An exposed β-strand poses a particular chemical problem: its backbone offers hydrogen bonds to a partner strand, but that partner must also accommodate the side chains all around. At this site on acyl-CoA thioesterase, the target, those included acids and bases along the strand and aromatic rings beside it.

The target sequence was: MSAYETEIQVRFGHVDPAGIVYFPRIYDYIHDVFEQVWEEHVGERYYDLLLEQKIAFPLVKADVDFRSPLRFGEVPSVLVTAFHLGRSSLGLRYVFKIGERVCVDARMTTVCVEADGMKSQEMPDAFRRRFEEILEPEETA

The starting minibinder, 63 residues long, was: HDDDDIELRAAAPDGDFSDDDLARALALTHEAVERGEVVRIQETFHDGLAVVEVFIFPKGDER

Predicted complex (target, then binder):
Amino acid sequence: MSAYETEIQVRFGHVDPAGIVYFPRIYDYIHDVFEQVWEEHVGERYYDLLLEQKIAFPLVKADVDFRSPLRFGEVPSVLVTAFHLGRSSLGLRYVFKIGERVCVDARMTTVCVEADGMKSQEMPDAFRRRFEEILEPEETA
Amino acid sequence: HDDDDIELRAAAPDGDFSDDDLARALALTHEAVERGEVVRIQETFHDGLAVVEVFIFPKGDER
């Protein structure tokens, strides 16, 4: 079992007056990492899914725990795993860490849809196989 | 979580939350994180309506 890993850089313009990242900016970081997972791990630029394949993964649920402040100048690592992999649904978990300090633990559920009608469809096997590589063990889920 | 623990609940068509709702959520999150608490924000999207619920827990007490 593996995880996708990347880093993000907290910019000064993303923090409140106390130097803590505004919580809405965390969702922007998560979306950036989501696109990186597609391009770097799955091998598909996300917007090409929409434009060329007419496939989208709209968000249907987000559960985000803010556990510790994330401050400007910090460079958190972001570990991405799949906590759920259904017929159409994809649950990705994003853990933002500074060393051993967990700052954000986010679970984002998307659903594979045909983009023109926004009807759910089975996730193509090629994508499923790549997400299986980062699927969490059931014991941790 | 259950409804008794909700610190803030807001709903907005197409996710267009009011500035007041956003300011309240920011203040709650900022204050709780400074106290060393965990803030959980849950969003669901149904039929063009976004619903946001904010929960605050002491560290180690979240479910």
């Amino acid at each position: 079992m593996s995880a996708y890993e990347t880093e993000i850089q907290v910019r000064f313009g993303h923090v409140d007056p106390a130097g803590i990242v505004y919580f809405p900016r965390i969702y922007d970081y998560i979306h950036d990492v989501f696109e990186q997972v597609w391009e770097e791990h799955v091998g598909e630029r996300y917007y090409d899914l929409l434009l060329e394949q007419k496939i989208a993964f709209p968000l249907v649920k987000a559960d985000v725990d803010f556990r510790s402040p994330l401050r400007f100048g910090e460079v958190p690592s972001v570990l991405v795993t799949a906590f759920h992999l259904g017929r159409s649904s994809l649950g990705l978990r994003y853990v933002f860490k500074i060393g051993e300090r967990v700052c954000v633990d986010a679970r984002m559920t998307t659903v594979c849809v045909e983009a023109d009608g926004m009807k759910s469809q089975e996730m193509p096997d090629a994508f499923r196989r790549r997400f299986e590589e980062i699927l969490e063990p059931e014991e941790t889920a | 979580h259950d409804d008794d623990d909700i610190e803030l609940r807001a709903a907005a068509p197409d996710g267009d939350f009011s500035d007041d709702d956003l300011a309240r959520a920011l203040a709650l999150t900022h204050e709780a994180v400074e106290r060393g608490e965990v803030v959980r924000i849950q969003e669901t999207f149904h039929d063009g309506l976004a619903v946001v619920e904010v929960f605050i827990f002491p560290k180690g007490d979240e479910r």

Every structure here was computed, and every binding outcome was inferred from those models rather than measured.

The binder's second strand paired with the target, the backbones of Val39, Ile41, Glu43 and Phe45 bonding to target Phe66, Val64, Ala62 and Val60, respectively. Its first helix lay against target Tyr22, Phe23 and Pro69. Each round was compared with the template, the best design up to that point.

In round 1, p.Glu43Ile did not appreciably alter predicted binding. The binder kept its backbone hydrogen bond to target Ala62, and the isoleucine added a contact with target Tyr27. The extra contact brought no clear advantage, so the starting design remained the template.

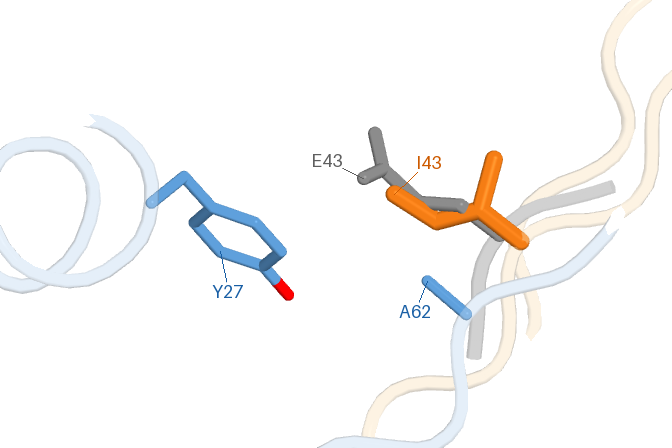
The replacement p.Glu43Ile, with the old side chain in gray, the new one in orange, and target Tyr27 and Ala62 in blue. Throughout, dashed lines are the polar contacts of just the one model drawn; the text counts only contacts that most of the models share.

Under p.Glu37Met/p.Gln42Met in round 2, modelled binding was essentially unaffected. Binder position 37 only grazed target Phe66 and Arg67 with either side chain. Met42 still rested against target Asp63 but lacked the glutamine's hydrogen bond, suggesting that this bond contributed little. Neither replacement was kept.

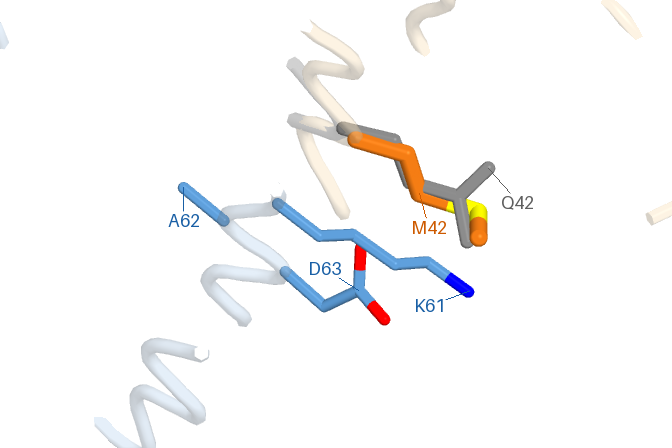
The replacement p.Gln42Met beside target Lys61, Ala62 and Asp63.

With p.Val39Lys in round 3, the predicted association deteriorated sharply. The binder's valine had both paired with the backbone of target Phe66 and packed against that residue. The lysine variant could not be placed reliably on the target, so its contacts offered no explanation, although a charge would plausibly be costly in this nonpolar spot. Valine stayed.

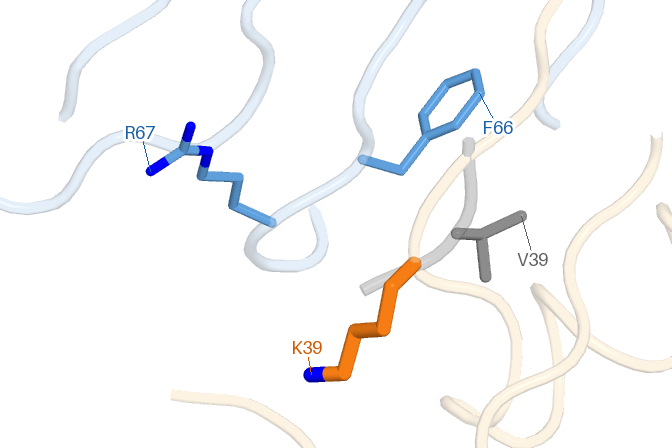
The replacement p.Val39Lys near target Phe66 and Arg67.

In round 4, p.Val33Phe boosted predicted binding. From the binder's helix, valine had reached only target Pro69, whereas phenylalanine also lay against target Phe66 and Ser68. The larger side chain probably filled space where the target's strand gave way to a loop. This variant became the template.

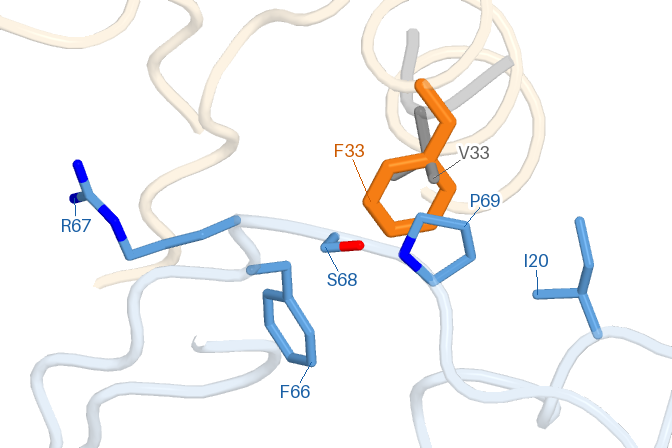
The replacement p.Val33Phe among target Ile20, Phe66, Ser68 and Pro69.

Under p.Phe33Leu/p.Lys59His in round 5, computed binding was about the same. Binder Leu33 touched the same target residues as phenylalanine, hinting that nonpolar reach mattered more than aromaticity. In a binder loop, His59 preserved the hydrogen bond to the backbone of target Arg67 and also leaned on that residue, while binder Leu26 gained contact with target Pro24. The template was unchanged.

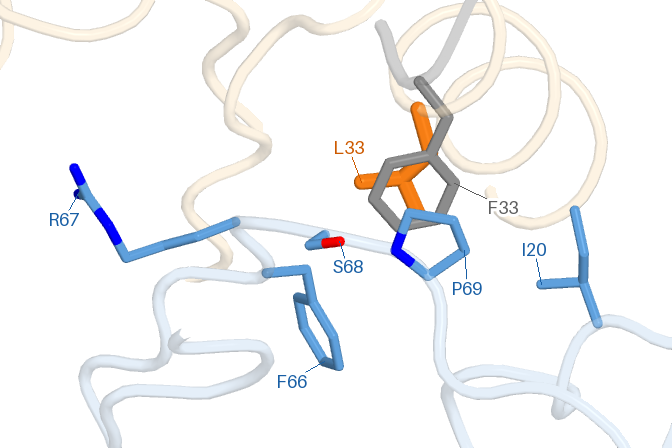
The replacement p.Phe33Leu among target Ile20, Phe66, Ser68 and Pro69.

With p.Arg40Ala/p.Ile41Leu in round 6, the modelled association became far weaker. Alanine removed the salt bridge from binder position 40 to target Asp65, and binder Gln42 stopped packing against target Asp63, although the binder's terminal Arg63 moved in to meet both acids. Leu41 retained the isoleucine's contacts with target Phe23, Val64 and Phe66. Either the lost arginine or the altered branching at position 41 could have been responsible, and both replacements were discarded.

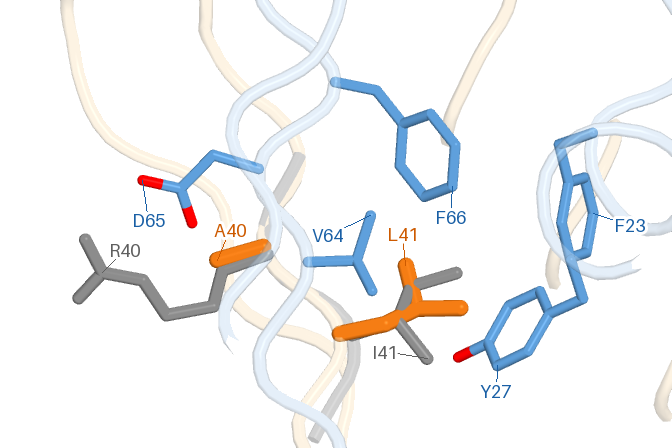
The replacements p.Arg40Ala/p.Ile41Leu with target Phe23, Val64, Asp65 and Phe66.

In round 7, p.Leu26Gln/p.Glu43Ile greatly boosted predicted binding. Binder Leu26 had simply rested on target Tyr22 and Phe23. Glutamine stayed against Tyr22 while hydrogen bonding to target Asp16 and to the backbones of target Val21 and Phe23. Binder Ile43 again met target Tyr27, and binder His30 and Phe33 both gained contact with target Ile20.

An amide can donate and accept hydrogen bonds, satisfying polar groups that a hydrocarbon can only cover. Because p.Glu43Ile alone had been neutral, glutamine was the likelier source of the gain, though that earlier test used a different template and cooperation remained possible. Both replacements entered the template.

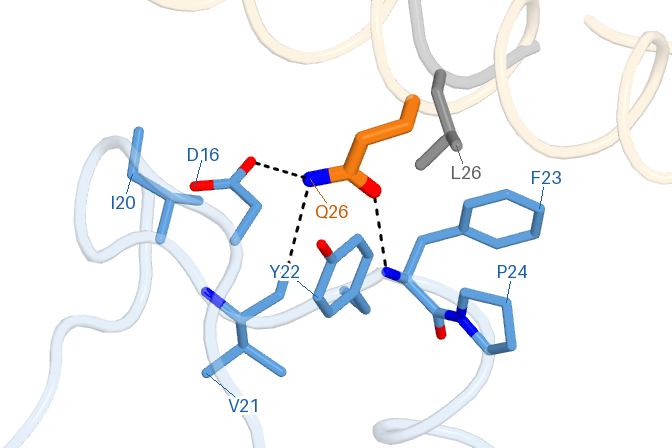
The replacement p.Leu26Gln with target Asp16, Val21, Tyr22 and Phe23.

Under p.Gln42Arg in round 8, expected binding was little changed. The binder exchanged a hydrogen bond to target Asp63 for a salt bridge, and its Ile41 gained a backbone hydrogen bond to target Tyr27. However, the arginine also lay against positively charged target Lys61, so attraction and repulsion may have cancelled. Glutamine was retained.

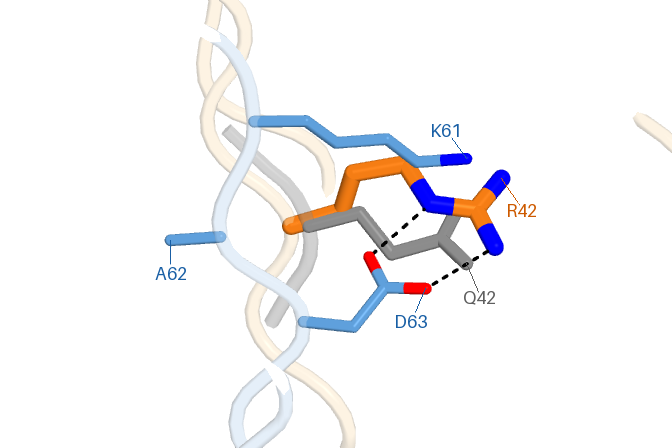
The replacement p.Gln42Arg beside target Lys61, Ala62 and Asp63.

With p.Thr29Ile/p.Val52Met in round 9, the computed association improved. Neither original binder residue touched the target consistently in this template. Ile29 now packed against target Phe23 and Phe66, and Met52 reached Phe23 from the binder's third strand. Binder Leu22 and Val39 also settled against target Pro24 and Phe66, respectively. Fuller nonpolar enclosure of the aromatic rings probably explained the gain, but the shares of the two replacements could not be separated. Both were carried forward.

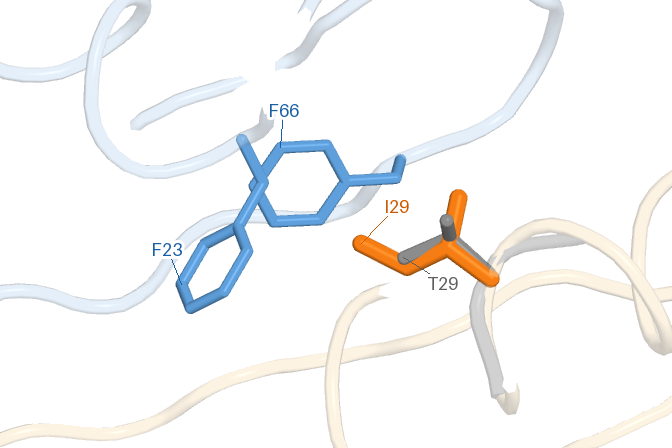
The replacement p.Thr29Ile with target Phe23 and Phe66.

In round 10, p.Val39Ala/p.Gln42Arg left predicted binding much as it was. Binder Ala39 kept the backbone bond to target Phe66 but gave up the packing, and Arg42 again met both target Lys61 and Asp63. Binder Leu22 lost target Pro24, and binder Arg40 lost a salt bridge it had by then formed with Asp63. Position 39 thus appeared to tolerate a smaller side chain far more readily than lysine. The template stood.

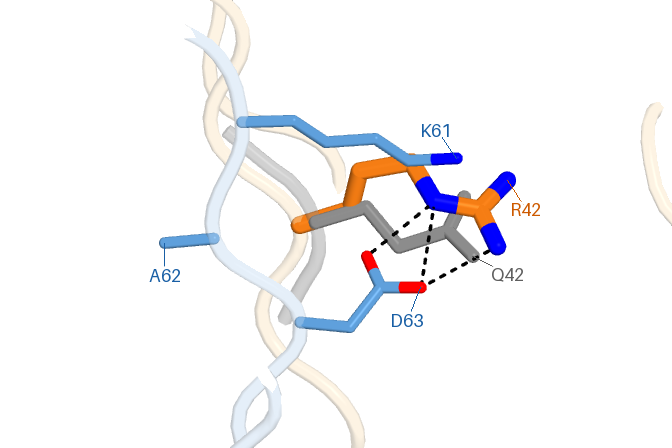
The replacement p.Gln42Arg near target Lys61, Ala62 and Asp63.

Under p.Gln26Leu/p.Ile41Lys in round 11, modelled binding was far worse. Restoring the binder's leucine erased its hydrogen bonds to target Asp16, Val21 and Phe23, and packing was lost elsewhere, including that of binder His30 on target Ile20. Binder Lys41 maintained the strand pairing but brought a charged side chain against target Phe23 and Phe66, where it was probably poorly solvated. Either replacement could have done harm, and neither was kept.

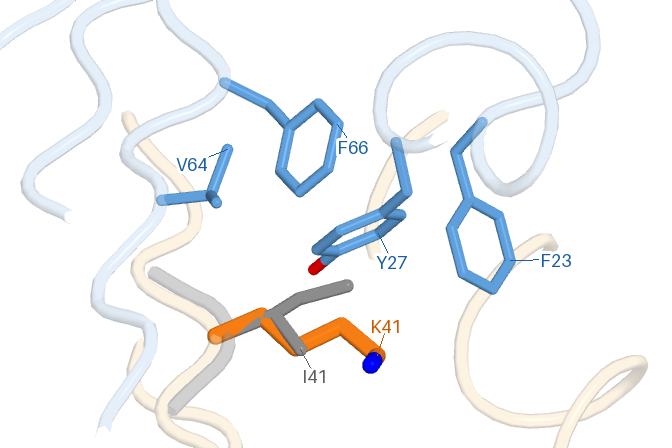
The replacement p.Ile41Lys among target Phe23, Tyr27, Val64 and Phe66.

With p.Arg40Phe/p.Gln42Asn in round 12, the predicted association seemed to hold. Binder Phe40 touched target Asp63 but could not reproduce the arginine's salt bridges to target Asp63 and Asp65, while Asn42 preserved the hydrogen bond to Asp63. Binder Arg63 paired with Asp65, perhaps compensating. The charge at position 40 therefore looked dispensable here, which suggested that the loss in round 6 owed more to missing bulk or to Leu41. The template was retained.

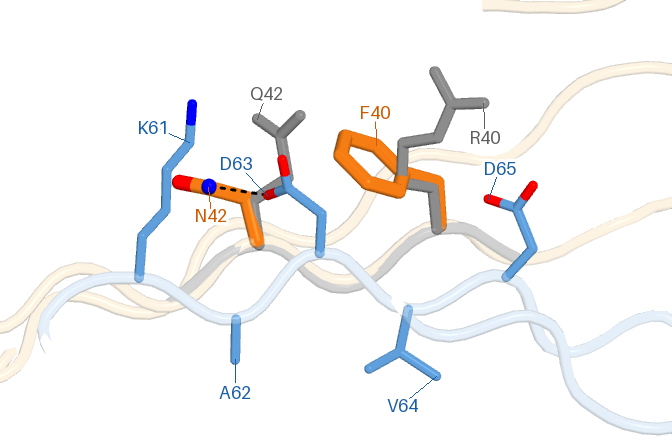
The replacements p.Arg40Phe/p.Gln42Asn along target residues Lys61 to Asp65.

In round 13, p.Leu22Trp/p.Phe33Arg severely reduced computed binding. Binder Phe33 had covered target Ile20 and the stretch from Phe66 to Pro69, but arginine touched only Pro69. Binder Trp22 kept target Phe23 and lost Pro24. The disturbance spread: binder Gln26 lost its bond to target Val21, and binder Val39 and Ile43 no longer packed against target Phe66 and Tyr27. A charge on a nonpolar patch, an oversized ring, or both may have unsettled the fit. The pair was dropped.

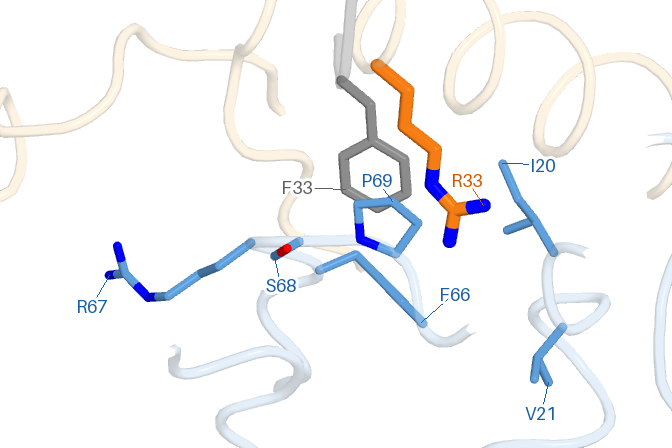
The replacement p.Phe33Arg with target Ile20, Val21 and Phe66 to Pro69.

Under p.Gln26His/p.Ile43Leu in round 14, predicted binding was largely unaffected. Binder His26 still hydrogen bonded to target Asp16 and the Phe23 backbone, though not to Val21, so its ring apparently supplied much of the amide's chemistry. Binder Leu43 lay against target Tyr27 and Ala62, while binder Met52 slipped off Phe23. The template kept Gln26 and Ile43.

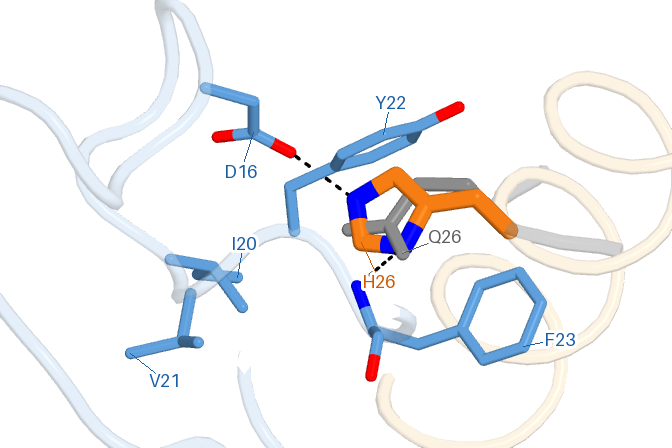
The replacement p.Gln26His with target Asp16, Val21, Tyr22 and Phe23.

With p.Gln42Arg in round 15, the modelled association appeared steady. As before, the salt bridge to target Asp63 came with proximity to target Lys61. Binder Arg40 also lost its own bridge to Asp63, so one arginine may merely have displaced the other. The replacement was not adopted.

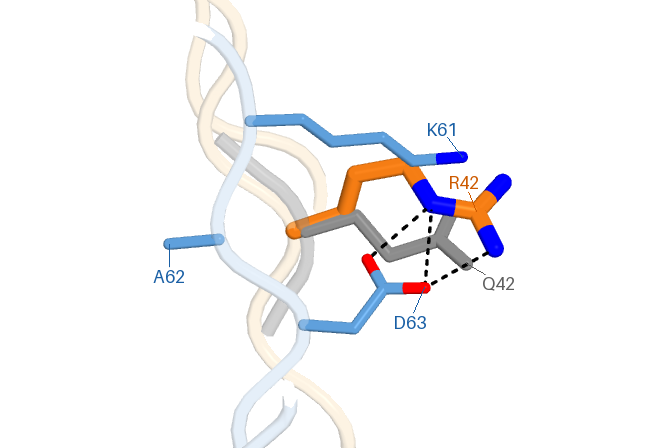
The replacement p.Gln42Arg alongside target Lys61, Ala62 and Asp63.

In round 16, p.Glu37Arg/p.Glu62His made little difference to expected binding. Binder position 37 remained at the fringe of the interface despite its reversed charge. Binder His62 gave up the glutamate's salt bridge to target Arg67, an interaction probably worth little from a loop open to water. The template again stood.

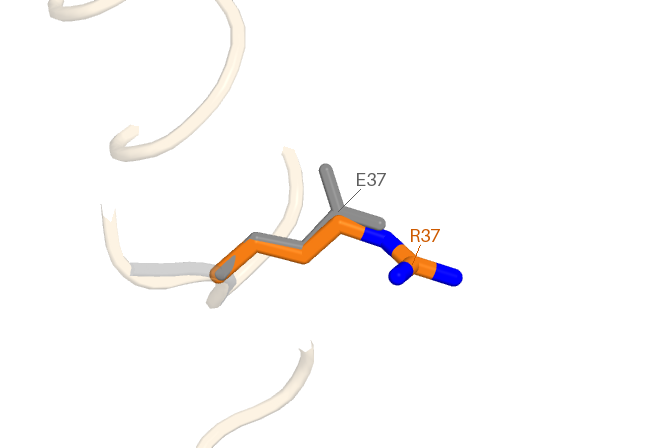
The replacement p.Glu37Arg, with no target residue near enough to be drawn.

The best design overall was the template established in round 9. It carried p.Leu26Gln/p.Thr29Ile/p.Val33Phe/p.Glu43Ile/p.Val52Met, had a confidently modelled interface, and was predicted to bind far better than the starting design.

Its sequence was: HDDDDIELRAAAPDGDFSDDDLARAQALIHEAFERGEVVRIQITFHDGLAVMEVFIFPKGDER

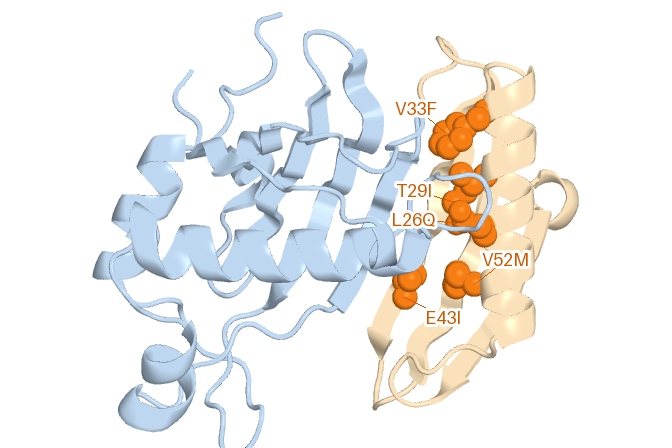
The whole final complex, with the target in pale blue, the binder in pale orange, and side chains differing from the start as orange spheres.

The predictions favored a binder that paired its backbone with the target strand from Val60 to Phe66 and surrounded target Phe23 and Phe66 with nonpolar side chains. Binder Ile41 supplied these from the paired strand, with Ile29 and Met52 favored together, and a large hydrophobic residue at position 33, phenylalanine or leucine, extended the cover to the loop around target Pro69. At binder position 26, the models preferred glutamine or histidine, able to hydrogen bond to target Asp16 and the nearby backbone. Position 39 accepted a small nonpolar residue, valine or alanine.

Binder positions 37, 42, 43, 59 and 62 tolerated the alternatives tried, and adding a salt bridge from position 42 brought no predicted benefit. The models argued against lysine at binder position 39 and, less certainly because the replacements came in pairs, against positive charge at 33 or 41, tryptophan at 22, and alanine at 40 combined with leucine at 41. Overall, they favored keeping charges off the target's aromatic patch and placing a polar side chain where the adjoining loop offered hydrogen-bond partners.